User: What surface does this minibinder cover on its target, a CdiI immunity protein domain-containing protein from Roseimicrobium gellanilyticum?

Target: MPRNMLTFRKDRWQGNGWPSIDIDPAEARYFPRLLAHLIATYGAAPTSVVETLDGYIADLTLLGTEVQVLLDTWTFSFAMPDESVRDRLLAELEQLPAEYFEDAASFSSDCFEAKFRRLAD

Starting binder: SSIRDLVLRIKRANGSVEEIRIGPDDDLSSEKIYIPFGQGDYVEVESKNEKLLEAIKRRFKEKLEEKGRPLSLEEILDIILDVLEEFR

Expert: It covers a patch of strands and loops that includes the target's W13, V50, T52, L53, D54, I57, L70 and W74. The binder's third strand runs along the target, with Y34 hydrogen-bonded backbone to backbone with target L53, while its helix lies over L53, D54 and W74. All structures and outcomes here are computed, with no experimental check. Each trial mutates the best binder so far, called the parent.

User: What happens with G40L and G68M? Both are loop glycines, the first grazing target W13, I57, Q68 and L70, the second target W74.

Expert: The pair ranks worse, and the variant cannot be placed reliably on the target. Glycine fits tight spaces and unusual backbone angles, so either replacement might crowd the interface or strain a loop.

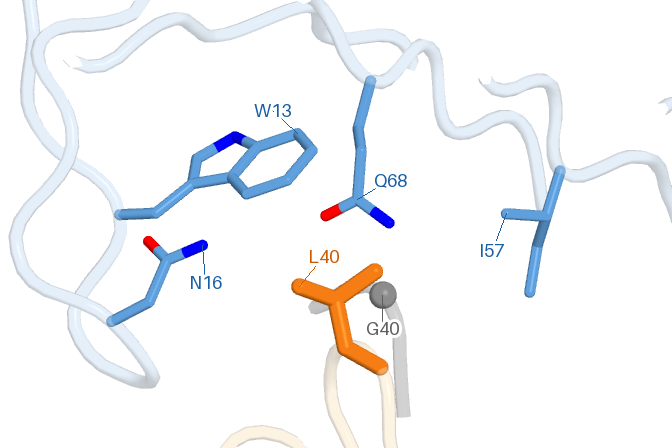
G40L near target W13, N16, I57 and Q68, with the old side chain gray, the new one orange and target residues blue. The close-ups each come from a single predicted structure, whose polar contacts are dashed; the discussion ignores those that don't recur across predictions.

User: And K61F, at a helix lysine that only brushes target L53?

Expert: It is predicted to boost binding and becomes the parent. F61 rests against L53, binder I33 now reaches it too, and binder F60 meets target D54 as L64 draws away. An aromatic ring probably covers the greasy leucine better than a flexible, charged chain.

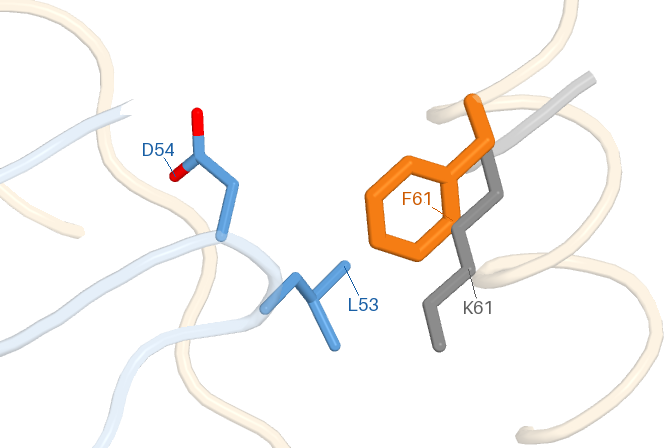
K61F beside target L53 and D54.

User: Binder K57, a helix turn earlier, also lies against target L53. What does K57F do?

Expert: Predicted affinity is lower. The binder adopts another pose, with F57 against target D103 and F107, far from its old partner. The same substitution can fare differently at two positions facing the same residue.

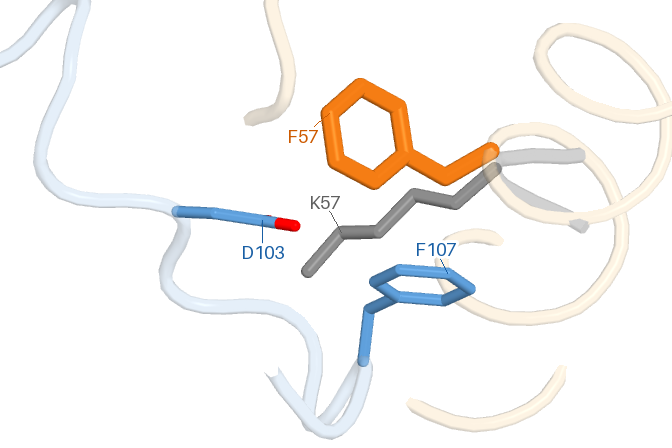
K57F with target D103 and F107, the old binder overlaid on the new pose.

User: How about I22V in the second strand and E50P in the helix? Neither position has a lasting target contact.

Expert: The ranking is essentially unchanged, and the parent stays. The new residues also remain clear of the target, which may be why the pair is tolerated.

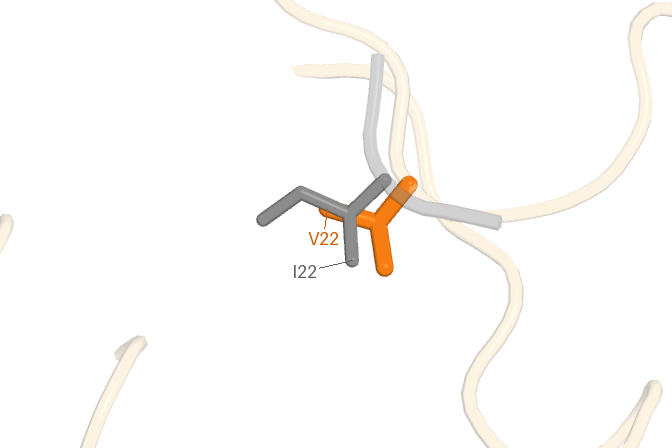
I22V, with no target residue near enough to draw.

User: Next come P36Y and L64R. The strand proline sits against target T52, and the helix leucine skims target D54, T73 and W74.

Expert: Together they give a predicted loss. Y36 reaches target L70 and D72, while R64 forms a salt bridge with D54, hydrogen-bonds to T73 and leans on W74. However, binder Q39 loses target L70, and binder F60 loses D54. The larger side chains may displace useful neighbours, though neither can be blamed individually.

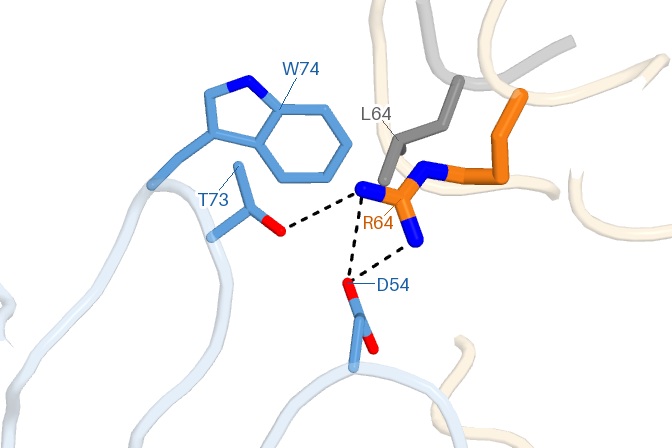
L64R among target D54, T73 and W74.

User: What if that leucine changes through L64M, along with N14D in a loop with no steady hold on the target?

Expert: This ranks better, and both mutations carry forward. M64 settles against target T73 and W74, and binder F61 gains target D54. Methionine's flexible, nonpolar chain plausibly fits the tryptophan well. D14 makes no regular contact, but its contribution cannot be separated out.

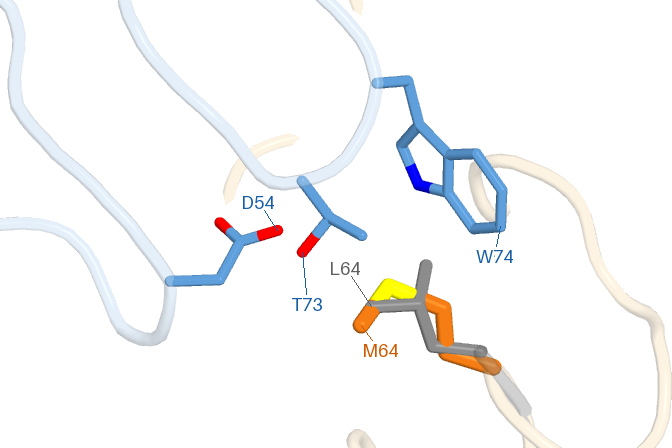
L64M next to target D54, T73 and W74.

User: The following trial pairs two loop mutations, A13G and P70Y. The alanine is just within reach of target N16 and Q68, and the proline rests on target W74.

Expert: The predicted loss is large. Y70 keeps W74 and hydrogen-bonds to target D54 and D72, but binder F61 loses D54, and G13 only grazes target W18 and Q68. Removing a proline and adding a glycine could loosen both loops by more than the new bonds repay.

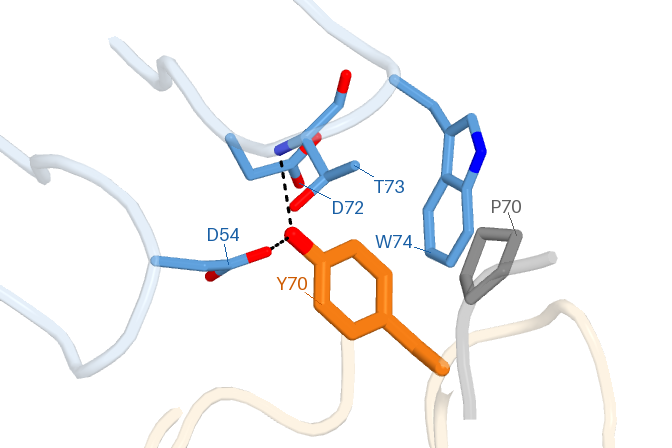
P70Y with target D54, D72, T73 and W74.

User: What about Q39K with G40F? The loop glutamine touches target W13 and L70 and hydrogen-bonds to the backbone of Q14, and the glycine lightly contacts the same area.

Expert: They rank far worse. The pose shifts, and K39 retains only L70, while F40 lies against W13 and L70. Binder Y42 loses target I57, and F61 loses D54. The added ring may wedge the partners out of position, although the lost hydrogen bond could also matter.

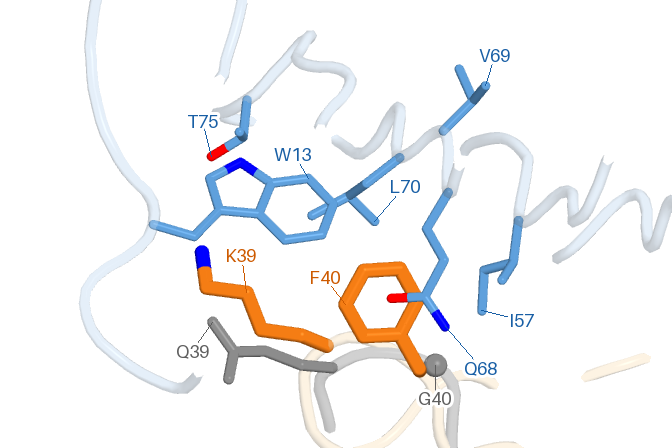
Q39K and G40F near target W13, I57, Q68, V69, L70 and T75, the old binder overlaid on the new pose.

User: Back at the lysine against target L53, how does K57V fare?

Expert: Predicted affinity is about level, so the parent is kept. Valine still touches L53, suggesting that this contact needs neither lysine's charge nor its length.

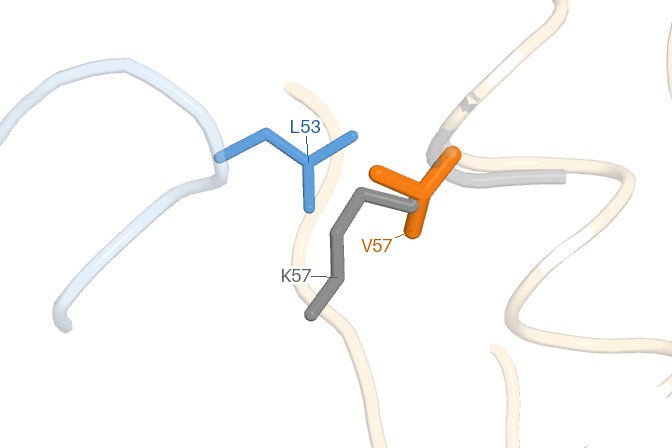
K57V beside target L53.

User: And A13E with P70F, replacing the alanine near target N16 and Q68 and the proline on target W74?

Expert: Predicted affinity is much lower, and no dependable pose emerges. Glutamate may fit poorly in the alanine's place, or the other loop may need proline's rigidity.

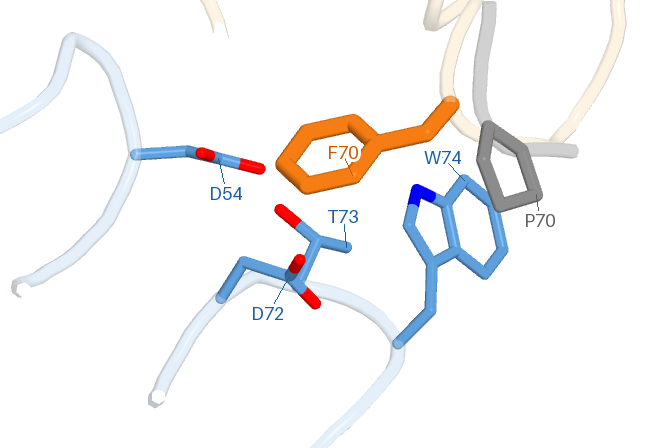
P70F with target D54, D72, T73 and W74, the variant overlaid on the earlier design's pose.

User: What does Q39S do alone, given the glutamine's contacts with target W13, L70 and the Q14 backbone?

Expert: It is predicted to diminish binding. Serine keeps W13 but loses L70 and the hydrogen bond, probably because it is too short to span them.

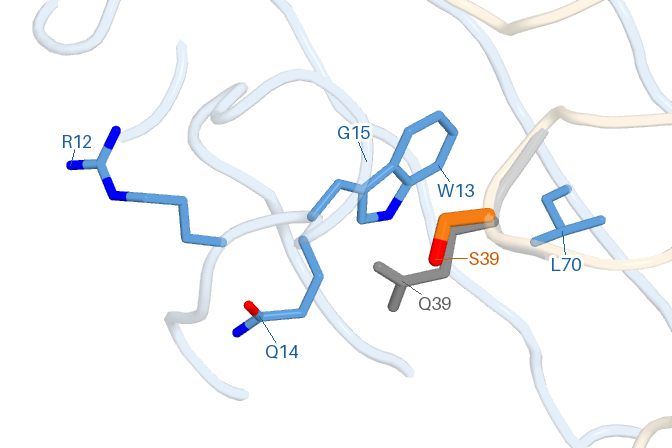
Q39S near target R12, W13, Q14, G15 and L70.

User: Then there are G40Q and P70V, at the glycine close to target W13, I57, Q68 and L70 and the proline against target W74.

Expert: This variant ranks far worse and has no trustworthy placement. Both loops lose a residue with distinctive backbone geometry, which could explain it, but their effects are entangled.

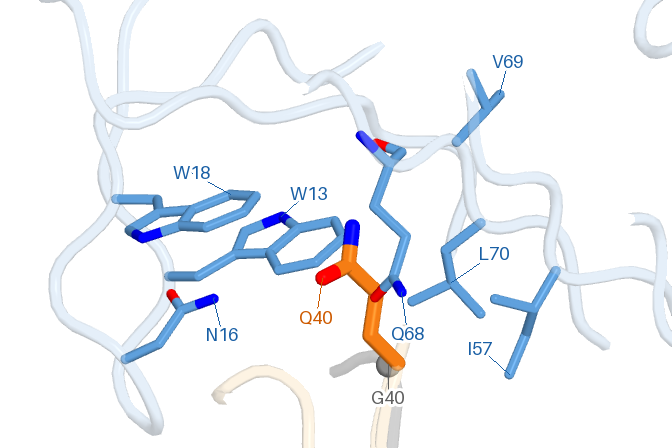
G40Q with target W13, N16, W18, I57, Q68, V69 and L70, the variant overlaid on the earlier design's pose.

User: What if P70Y, at that proline on W74, comes with Y42V? The fourth-strand tyrosine covers target V50 and I57.

Expert: The result is a predicted loss. Y70 again hydrogen-bonds to target D54 and D72, and also to the T73 backbone. But V42 only skims target T52 and I57, binder P36 loses T52, and F61 loses D54. The extra polar bonds apparently fail to offset the thinner packing.

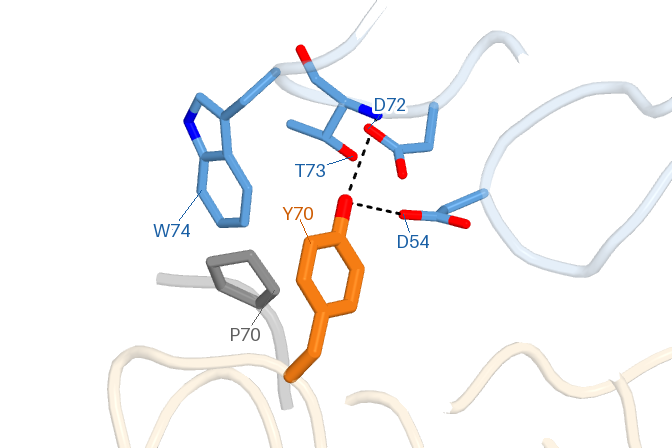
P70Y among target D54, D72, T73 and W74.

User: How does K57L do, at the lysine lying on target L53?

Expert: It is predicted to diminish binding sharply, leaving the pose uncertain. The contacts do not explain why leucine fares so differently from valine, and greasiness alone is no guide here.

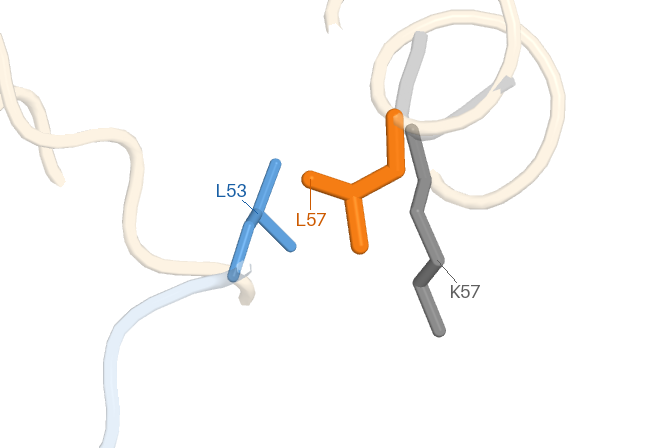
K57L with target L53, the variant overlaid on the earlier design's pose.

User: What about F61L and R69Q? The phenylalanine covers target L53 and D54, and the loop arginine just reaches target W74.

Expert: Predicted affinity is far lower. L61 hardly meets L53, Q69 still only brushes W74, and binder M64 picks up D54. Losing the ring's broad contact is a likely cause, consistent with the K61F trial, though R69Q may contribute.

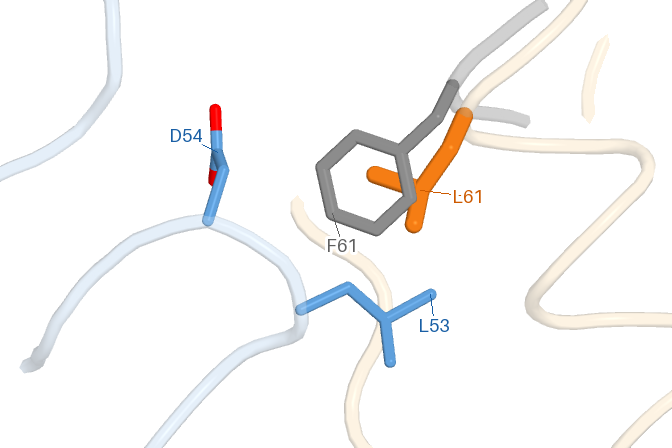
F61L beside target L53 and D54.

User: Next are Y34R and R69I. The tyrosine lies over target V50 and T52 and pairs with the L53 backbone, while the arginine grazes target W74.

Expert: They bring a large predicted loss, with no reliable pose. A charged chain may be a poor cover for V50 and T52, unsettling the strand pairing, but the loop mutation could also be responsible.

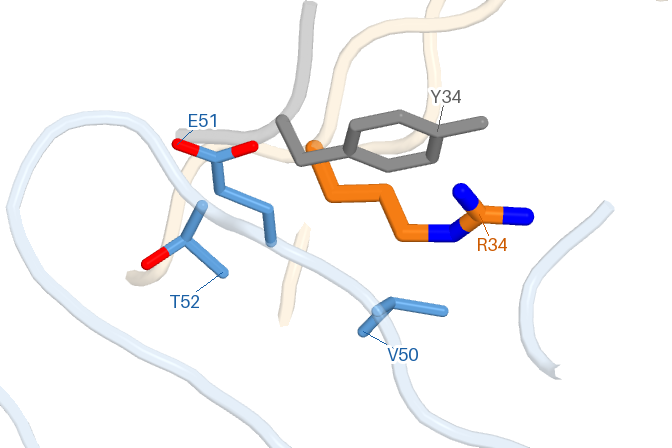
Y34R near target V50, E51 and T52.

User: And P36T with F60Y? The proline touches target T52, and the helix phenylalanine meets target L53 and D54.

Expert: This is a predicted gain, and the pair joins the parent. T36 contacts target I57 and L70 and hydrogen-bonds to D72. Y60 keeps the ring's contacts and adds a hydrogen bond to D54. Binder Q39 gives up L70, and Y42 gives up V50. Each new hydroxyl seems to suit a nearby aspartate with little added bulk, though the credit cannot be divided.

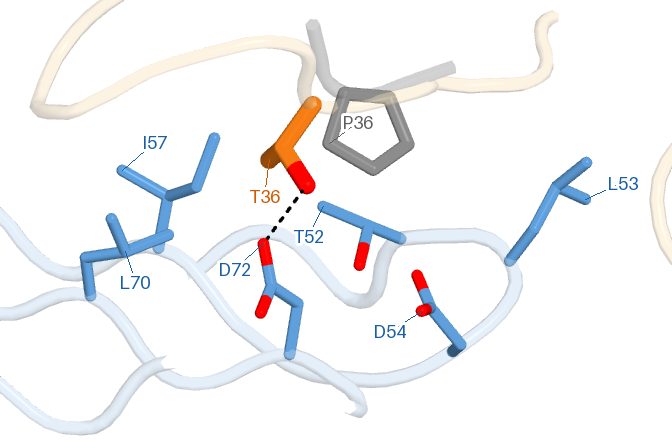
P36T with target T52, L53, D54, I57, L70 and D72.

User: What do Y34L and Q39V do? The tyrosine still meets target V50, T52 and the L53 backbone, and the glutamine now rests on target W13.

Expert: They rank worse. L34 preserves the tyrosine's contacts, including the backbone bond, and V39 touches W13 and L70, but binder T36 loses target I57. Smaller side chains may fill the site less well, although the contacts offer only a partial explanation.

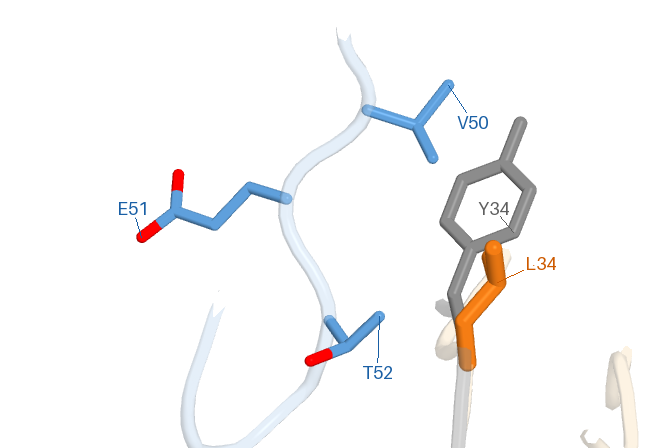
Y34L beside target V50, E51 and T52.

User: Which design comes out best overall?

Expert: The one carrying N14D, P36T, F60Y, K61F and L64M. It ranks far better than the start, and its interface is predicted with confidence.

Final binder: SSIRDLVLRIKRADGSVEEIRIGPDDDLSSEKIYITFGQGDYVEVESKNEKLLEAIKRRYFEKMEEKGRPLSLEEILDIILDVLEEFR

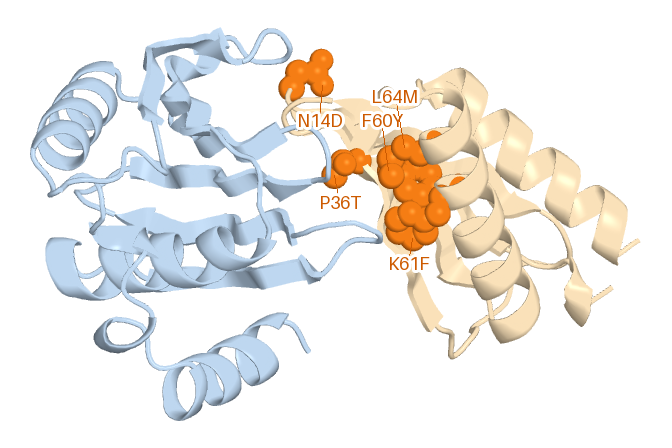
The final complex, with the target pale blue, the binder pale orange and side chains that differ from the start as orange spheres.

User: What does this target want from a binder?

Expert: The predictions favor enclosing target L53. Binder Y34 pairs with its backbone while covering V50 and T52, and binder I33, I35, K57, Y60 and F61 surround it. The aromatic ring at 61 has the clearest support, since it gives a predicted gain on its own. Position 57 accepts lysine or valine, but not leucine or phenylalanine.

Around that centre, the predictions favor hydroxyls at binder 36 and 60 for target D72 and D54, and methionine at 64 against target T73 and W74, though these all arrive in pairs. They also favor keeping binder Q39 on target W13, Y42 on target I57, and A13 by target G15 and N16.

Replacing binder G40 or P70 looks risky: every such variant ranks worse, although each carries a second mutation. The predictions also argue against larger side chains that add hydrogen bonds or a salt bridge at the expense of existing packing.